Researcher: An arginine sits on a loop of our target, peptide deformylase from the PVC group, within reach of the first helix of a 67-residue minibinder.

Target sequence: MSRVLPIRTYGDPVLRKPARPVAAITPEIEAFIGDLFHTMRAAEGVGLAAQQVGRTEAICVIEMPAAYDVEEEGGPRLNPDVPLSLALVNPKIVEASAKTCSMEEGCLSFPDIRGSVERPWSVVIEHLGLDGQPKQTKLNGFFARAAQHELDHLAGELFIDLFSYVKKLAVRTKLKNLQAETLDKLQPV

Starting binder: LSKELRKMLIWIIEAHIQHMGEFAELYDATDDPKLKAAARAEYEEHRRRLKFALELYRKIGKWGSLR

Here is the predicted structure of the unmutated complex.
């Protein structure tokens, strides 16, 4: 039975820890993947990485609404052969397109902070499937963007690192206040 | 019309409004002419994107609400 796990917010040191590869897809790893999906759905997110729930396994999950997986309303899916609910275990980007795009990003670990972020339009990701076998998955568009955001988490990298200088200044106080709030929650009474 | 697409458009609209508020505040808080100009440029870009997103939302909303 899957659980909703507490989501860690900016200021928590775990968000800066690089992930560790998992050795195998054990029942415990399967259960953790289930917890990630359940937590992400409860928070109405499209992606979630292990660090965001205080874990450091190299695991993230993405659930892409089919309506988002298009270039335009009513168009064909950009990623027709990829499951809309995708678990990425031990993922690594092995190819990225020269074409980039700028899109609005948010993050469950950064309430009320959003920013325009430029990323490659397409990536190829090597990872383990849930059967434990190596896979390559090519992603385009918003799905590719979500995957790159989540893989950054697994490297201890955060989307605010990609903000322009002017944007970083514009949100400096929000980030400082969020960090202080997070650190206060982490201290024992 | 997809409820998910409408939800995404609302989120994008809110993001641009938030950006505009943040850059307006930065513009008012600094005396640096370069930073004022950069904040103004960002404000105007998000204003332009907000207008486009609102127009798209209106089209999708009408079609979705009739089904």
């Amino acid at each position: 039975m899957s659980r909703v796990l507490p989501i860690r917010t900016y200021g928590d040191p775990v968000l800066r820890k690089p992930a560790r590869p998992v050795a195998a897809i054990t029942p415990e790893i399967e259960a953790f993947i289930g917890d990630l999906f359940h937590t992400m759905r409860a928070a109405e997110g499209v992606g979630l990485a292990a660090q965001q729930v205080g874990r450091t396994e190299a695991i993230c999950v993405i659930e892409m609404p089919a309506a988002y997986d298009v270039e335009e309303e009513g168009g064909p899916r950009l990623n027709p052969d990829v499951p809309l609910s995708l678990a990425l275990v031990n993922p690594k980007i092995v190819e990225a397109s020269a074409k980039t795009c700028s899109m609005e990003e948010g993050c469950l670990s950064f309430p009320d902070i959003r920013g325009s972020v430029e990323r490659p339009w397409s990536v190829v990701i090597e990872h383990l499937g849930l059967d434990g076998q190596p896979k390559q998955t090519k992603l385009n568009g918003f799905f590719a963007r979500a995957a790159q955001h989540e893989l950054d988490h697994l490297a201890g990298e955060l989307f605010i690192d990609l903000f322009s200088y002017v944007k970083k200044l514009a949100v400096r106080t929000k980030l400082k206040n969020l960090q202080a709030e997070t650190l206060d929650k982490l201290q024992p009474v | 019309l997809s409820k998910e697409l409408r939800k995404m458009l609302i989120w994008i609209i809110e993001a641009h409004i938030q950006h505009m508020g943040e850059f307006a505040e930065l513009y008012d808080a600094t005396d640096d002419p370069k930073l004022k100009a950069a904040a103004r440029a960002e404000y105007e870009e998000h204003r332009r994107r907000l207008k486009f997103a609102l127009e798209l939302y209106r089209k999708i909303g009408k079609w979705g609400s009739l089904r």

What surrounds that arginine?

Modeller: It is the target's Arg114, beside a strand carrying Glu104. The binder also meets a helical surface from Val166 to Lys174, and Tyr68 next to an acidic loop. All structures and outcomes here are computed, with each swap's effect inferred from a prediction of the interface rather than measured.

Researcher: What does swapping the binder's Leu26 to Ile, in the first helix, do?

Modeller: It is predicted to diminish binding. Both side chains rest on the target's Leu169 and Ala170, but the binder's Phe23 loses touch with Ala170, among other shifts. Isoleucine branches closer to the backbone, which may disturb neighbouring packing.

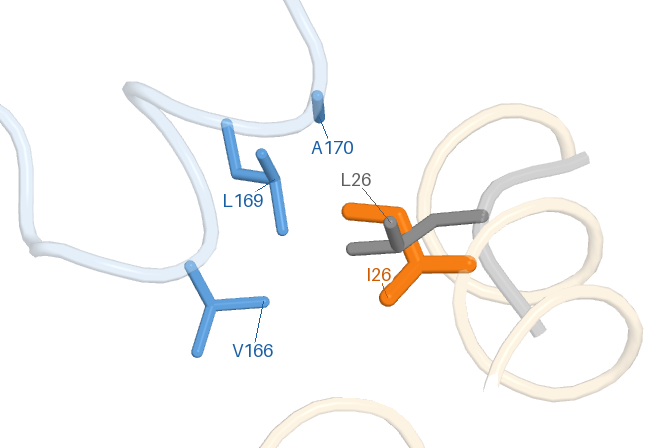
Leu26 to Ile near the target's Val166, Leu169 and Ala170, with the old side chain gray, the new one orange and target residues blue. Here and below, any dashes link polar atoms that lie close in one sampled model; only those that persist from model to model count as bonds in the text.

Researcher: And Phe23 to Asn, a turn earlier?

Modeller: The modelled interface deteriorates sharply. The ring covers the target's Val166, Lys167 and Ala170, whereas asparagine only grazes Val166 and Ala170, and the binder's Ala38 leaves Val166 too. This patch seems to need a large nonpolar cover.

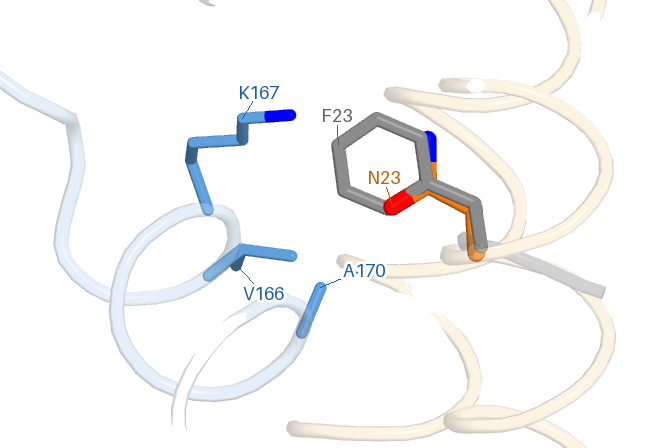
Phe23 to Asn beside the target's Val166, Lys167 and Ala170.

Researcher: What about Leu5 to Asn with Ala15 to Arg, in the same helix?

Modeller: The predicted effect is strongly negative. Leu5 lies against the target's Ala67 and Glu73, and Ala15 against Glu104 and Arg114, but the mutant cannot be placed reliably. Lost hydrophobic packing could be responsible, as could a bulky positive group crowding Arg114.

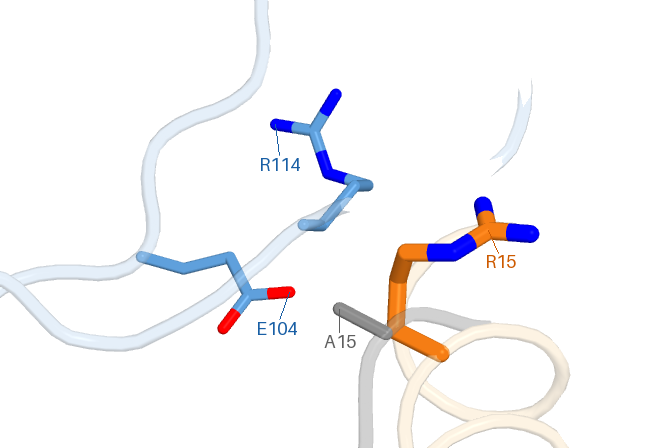
Ala15 to Arg with the target's Glu104 and Arg114.

Researcher: How does Met8 to Phe with His19 to Asp fare, also in that helix?

Modeller: It outperforms the start in silico and becomes the current lead. Methionine touches the target's Tyr68, while phenylalanine also reaches Met103 and Phe142, plausibly filling a hydrophobic hollow. Asp19 trades histidine's packing and hydrogen bonds to the target's Glu104 and Lys167 for a salt bridge with Lys167, though it brings a like charge near Glu104. Neither swap can be credited alone.

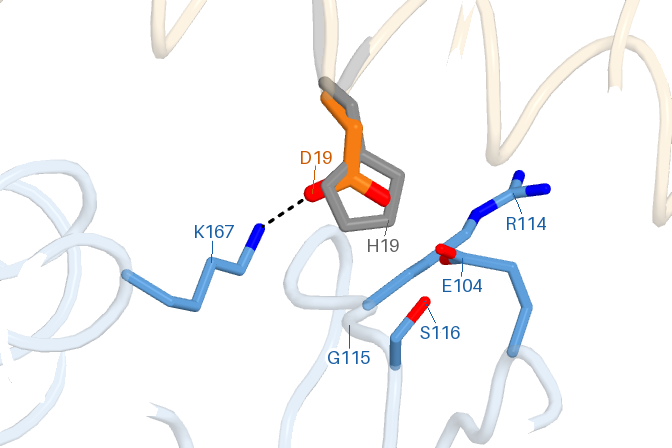
His19 to Asp among the target's Glu104, Arg114, Gly115 and Lys167.

Researcher: And Tyr57 to Pro, in the loop after the binder's second helix?

Modeller: The modelled interface improves, so this mutant is now the current lead, keeping Phe8 and Asp19. Neither residue at 57 steadily touches the target. However, the binder's Ser2 and Arg58 gain backbone hydrogen bonds with the target's Glu73, and its Glu42 bonds to Ser164. Proline restricts the backbone and may hold the loop in a useful shape.

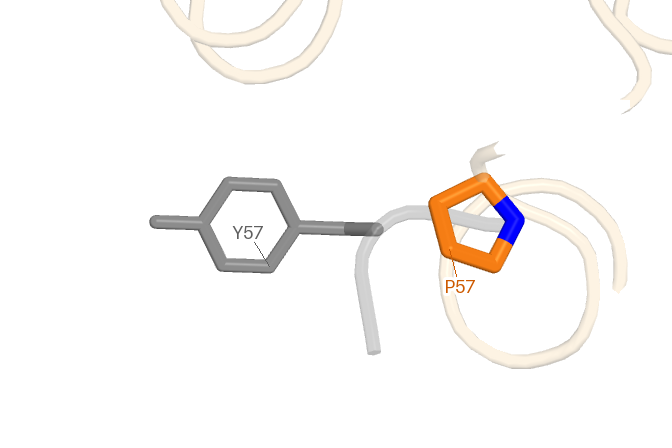
Tyr57 to Pro, with the old binder laid onto the new pose and no target residue close enough to draw.

Researcher: What happens with Leu66 to Phe, in the binder's terminal strand?

Modeller: Predicted binding is about the same. The ring keeps leucine's contacts with the target's Lys99 and Cys101 and adds Trp121, apparently without benefit. The current lead stays.

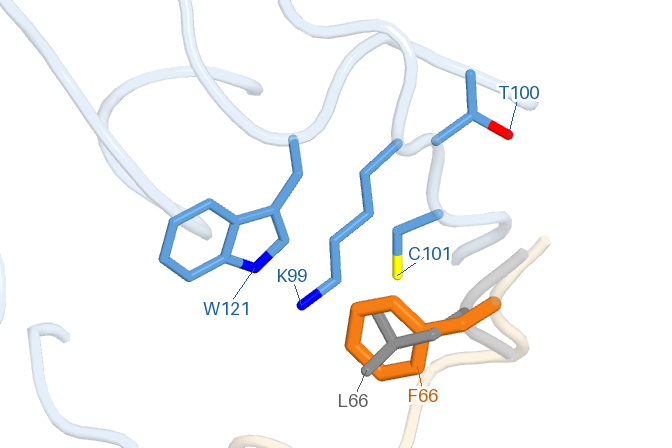
Leu66 to Phe by the target's Lys99, Cys101 and Trp121.

Researcher: Lys51 to Arg, in the second helix?

Modeller: The predicted effect is neutral. The charge is preserved, and neither side chain has a lasting contact with the target.

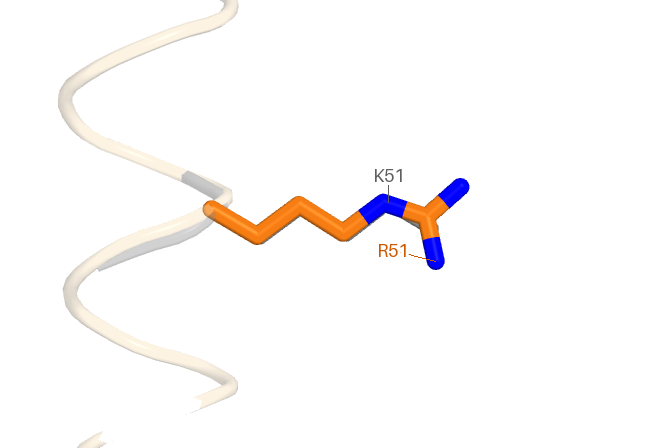
Lys51 to Arg, with no target residue near enough to draw.

Researcher: Suppose Ile10 to Thr, in the first helix, accompanies Leu66 to Phe?

Modeller: That mutant ties with the current lead in silico. Position 10 stays clear of the target, Phe66 again reaches Trp121, and the binder's Gln18 gains a hydrogen bond to Arg114.

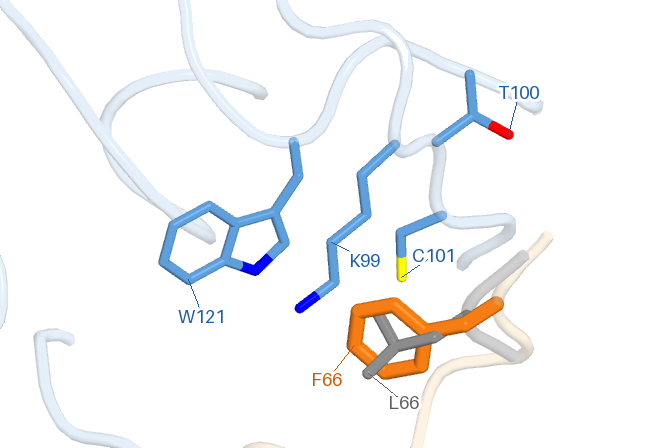
Leu66 to Phe, from the paired mutant, near the target's Lys99, Cys101 and Trp121.

Researcher: What about Ile13 to Val, in the first helix?

Modeller: The modelled interface holds steady. Neither residue engages the target, so trimming one carbon presumably matters little.

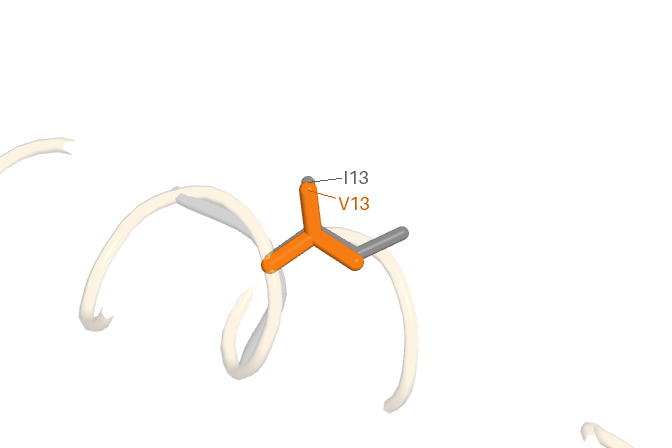
Ile13 to Val, with no target residue in drawing range.

Researcher: And Phe8 to Trp?

Modeller: It is predicted neither to improve nor to impair binding. Tryptophan meets the same target residues, Tyr68, Met103 and Phe142. The hollow appears to accept either ring without rewarding extra size.

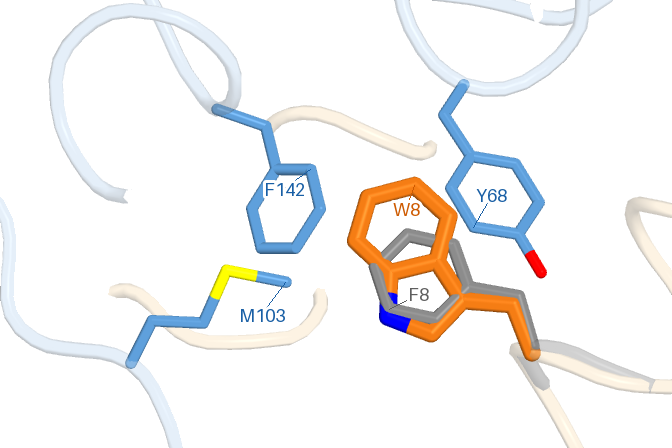
Phe8 to Trp against the target's Tyr68, Met103 and Phe142.

Researcher: How do Ile13 to Val and Leu66 to Phe behave together?

Modeller: As with each alone, predicted binding hardly moves. Val13 remains out of contact and Phe66 adds the target's Trp121, while the binder's Ile60 slips off Glu73.

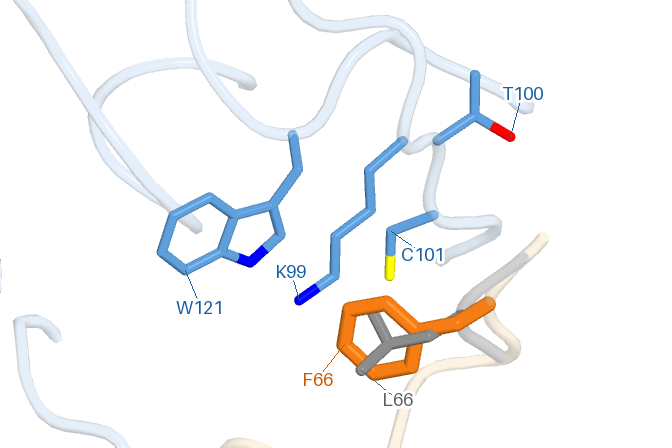
Leu66 to Phe, in this combination, beside the target's Lys99, Cys101 and Trp121.

Researcher: What of Ala15 to Ile with Leu26 to Phe?

Modeller: The pair is predicted to impair binding. Ile15 keeps alanine's partners, the target's Glu104 and Arg114, and Phe26 spreads from Ala170 onto Val166 and Leu169. But the binder's Trp11 loses its packing on Gly106 and Arg114, and its hydrogen bond to the latter. Added bulk may displace the helix, though either swap could be the cause.

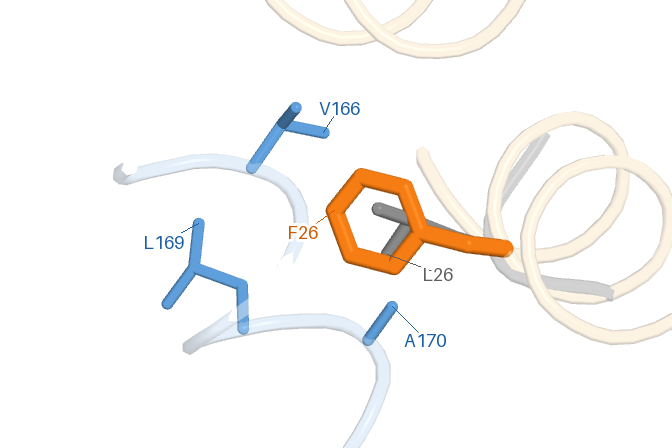
Leu26 to Phe over the target's Val166, Leu169 and Ala170.

Researcher: And Ile10 to Thr by itself?

Modeller: It performs like the current lead in silico. Neither side chain settles against the target. The bond from the binder's Gln18 to Arg114 reappears, with no evident gain.

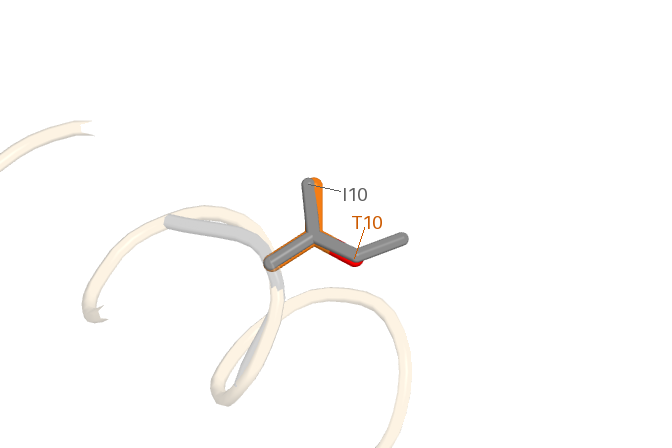
Ile10 to Thr, with no target residue close enough to show.

Researcher: Gly64 to Ser, just before the binder's strand?

Modeller: The predicted effect is negligible. Glycine brushes the target's Cys101, Ser102 and Met103, while serine rests on Met103. There seems to be room for a small side chain, but no need for one.

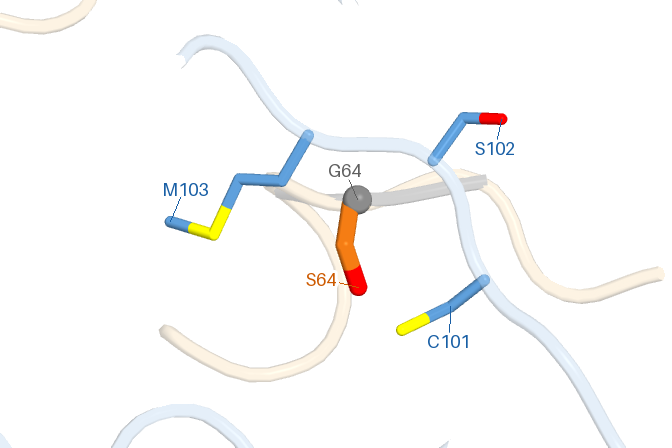
Gly64 to Ser alongside the target's Cys101, Ser102 and Met103.

Researcher: What does Leu66 to Val do?

Modeller: Predicted binding stays level. The shorter valine keeps the target's Lys99 and gives up Cys101. With phenylalanine also tolerated, size seems unimportant here, perhaps because the strand pairs through its backbone.

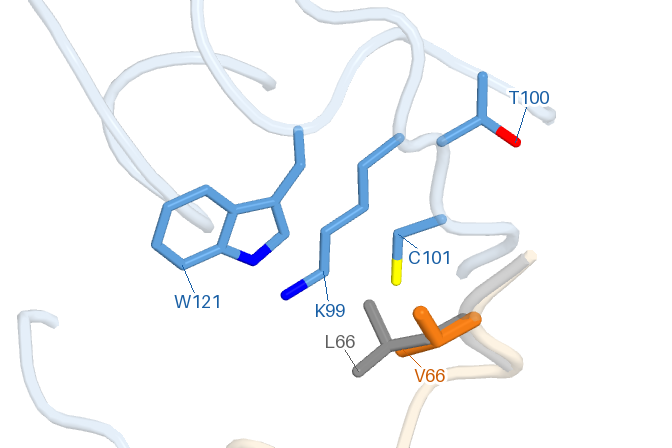
Leu66 to Val near the target's Lys99, Cys101 and Trp121.

Researcher: And Asp19 to Gly?

Modeller: The mutant matches the current lead in silico. The salt bridge to the target's Lys167 goes, but so does the like charge near Glu104, and these may cancel. The binder's His46 loses its bond to Glu104, while its Glu4 and Gln18 gain contacts. Aspartate looks dispensable, hinting that Phe8 drove the earlier gain, although that swap is never seen alone.

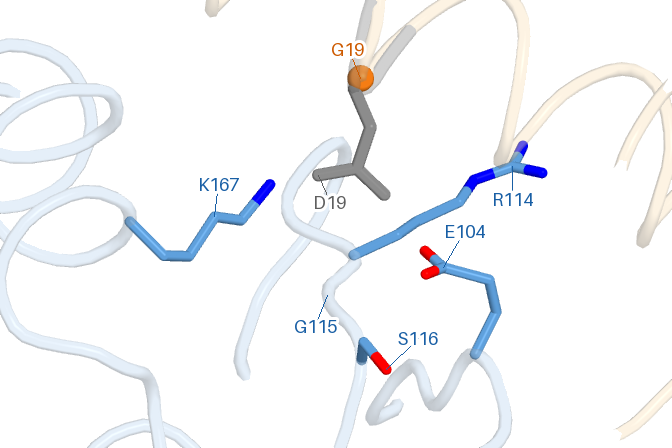
Asp19 to Gly among the target's Glu104, Arg114 and Lys167.

Researcher: How about Trp11 to Phe, in the first helix?

Modeller: The modelled interface is about as good as before. Both rings lie across the target's Glu104, Glu105, Gly106 and Arg114. Phenylalanine loses the backbone hydrogen bond with Arg114, while the binder's Glu4 bonds to Tyr68 and its Ile12 reaches Met103. Aromatic coverage may count for more than the lost bond.

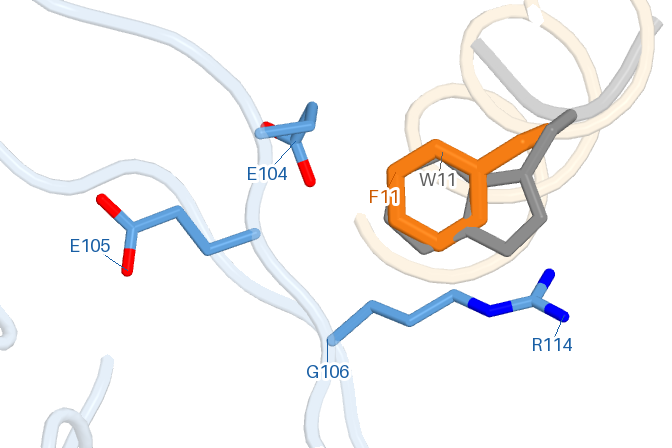
Trp11 to Phe across the target's Glu104, Glu105, Gly106 and Arg114.

Researcher: Which design comes out best overall?

Modeller: The one carrying Met8 to Phe, His19 to Asp and Tyr57 to Pro. It far outperforms the start in silico, and its interface is confidently predicted.

Final binder: LSKELRKFLIWIIEAHIQDMGEFAELYDATDDPKLKAAARAEYEEHRRRLKFALELPRKIGKWGSLR

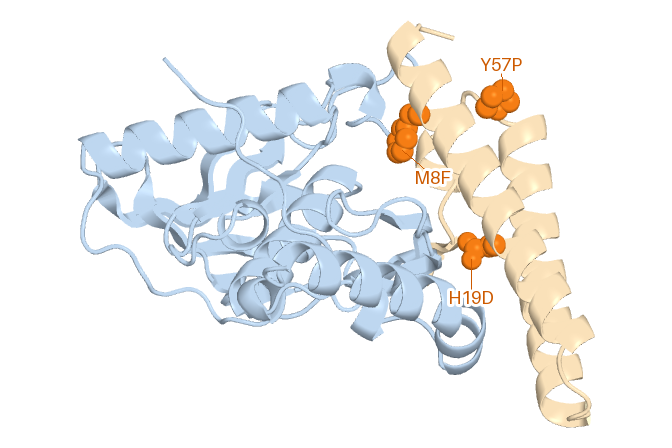
The whole final complex, with the target pale blue, the binder pale orange and side chains that differ from the start as orange spheres.

Researcher: So what does this target want from a binder?

Modeller: The predictions favor aromatic rings along the first helix: Phe23 over the target's Val166, Lys167 and Ala170, Phe or Trp at 8 against Tyr68, Met103 and Phe142, and either ring at 11 beside Arg114. Around them, the binder's Lys7, Glu14 and Glu22 pair with opposite charges, though their individual worth is untested. Pro57 is favored ahead of a tail whose backbone bonds to the target's Glu71, Glu73, Thr100 and Ser102. Binder positions 10, 13, 19, 51, 64 and 66 tolerate the alternatives tried.

The predictions argue against a small polar residue at 23 and isoleucine in place of Leu26. They also suggest keeping Leu5 and a small Ala15, although that evidence comes only from paired swaps.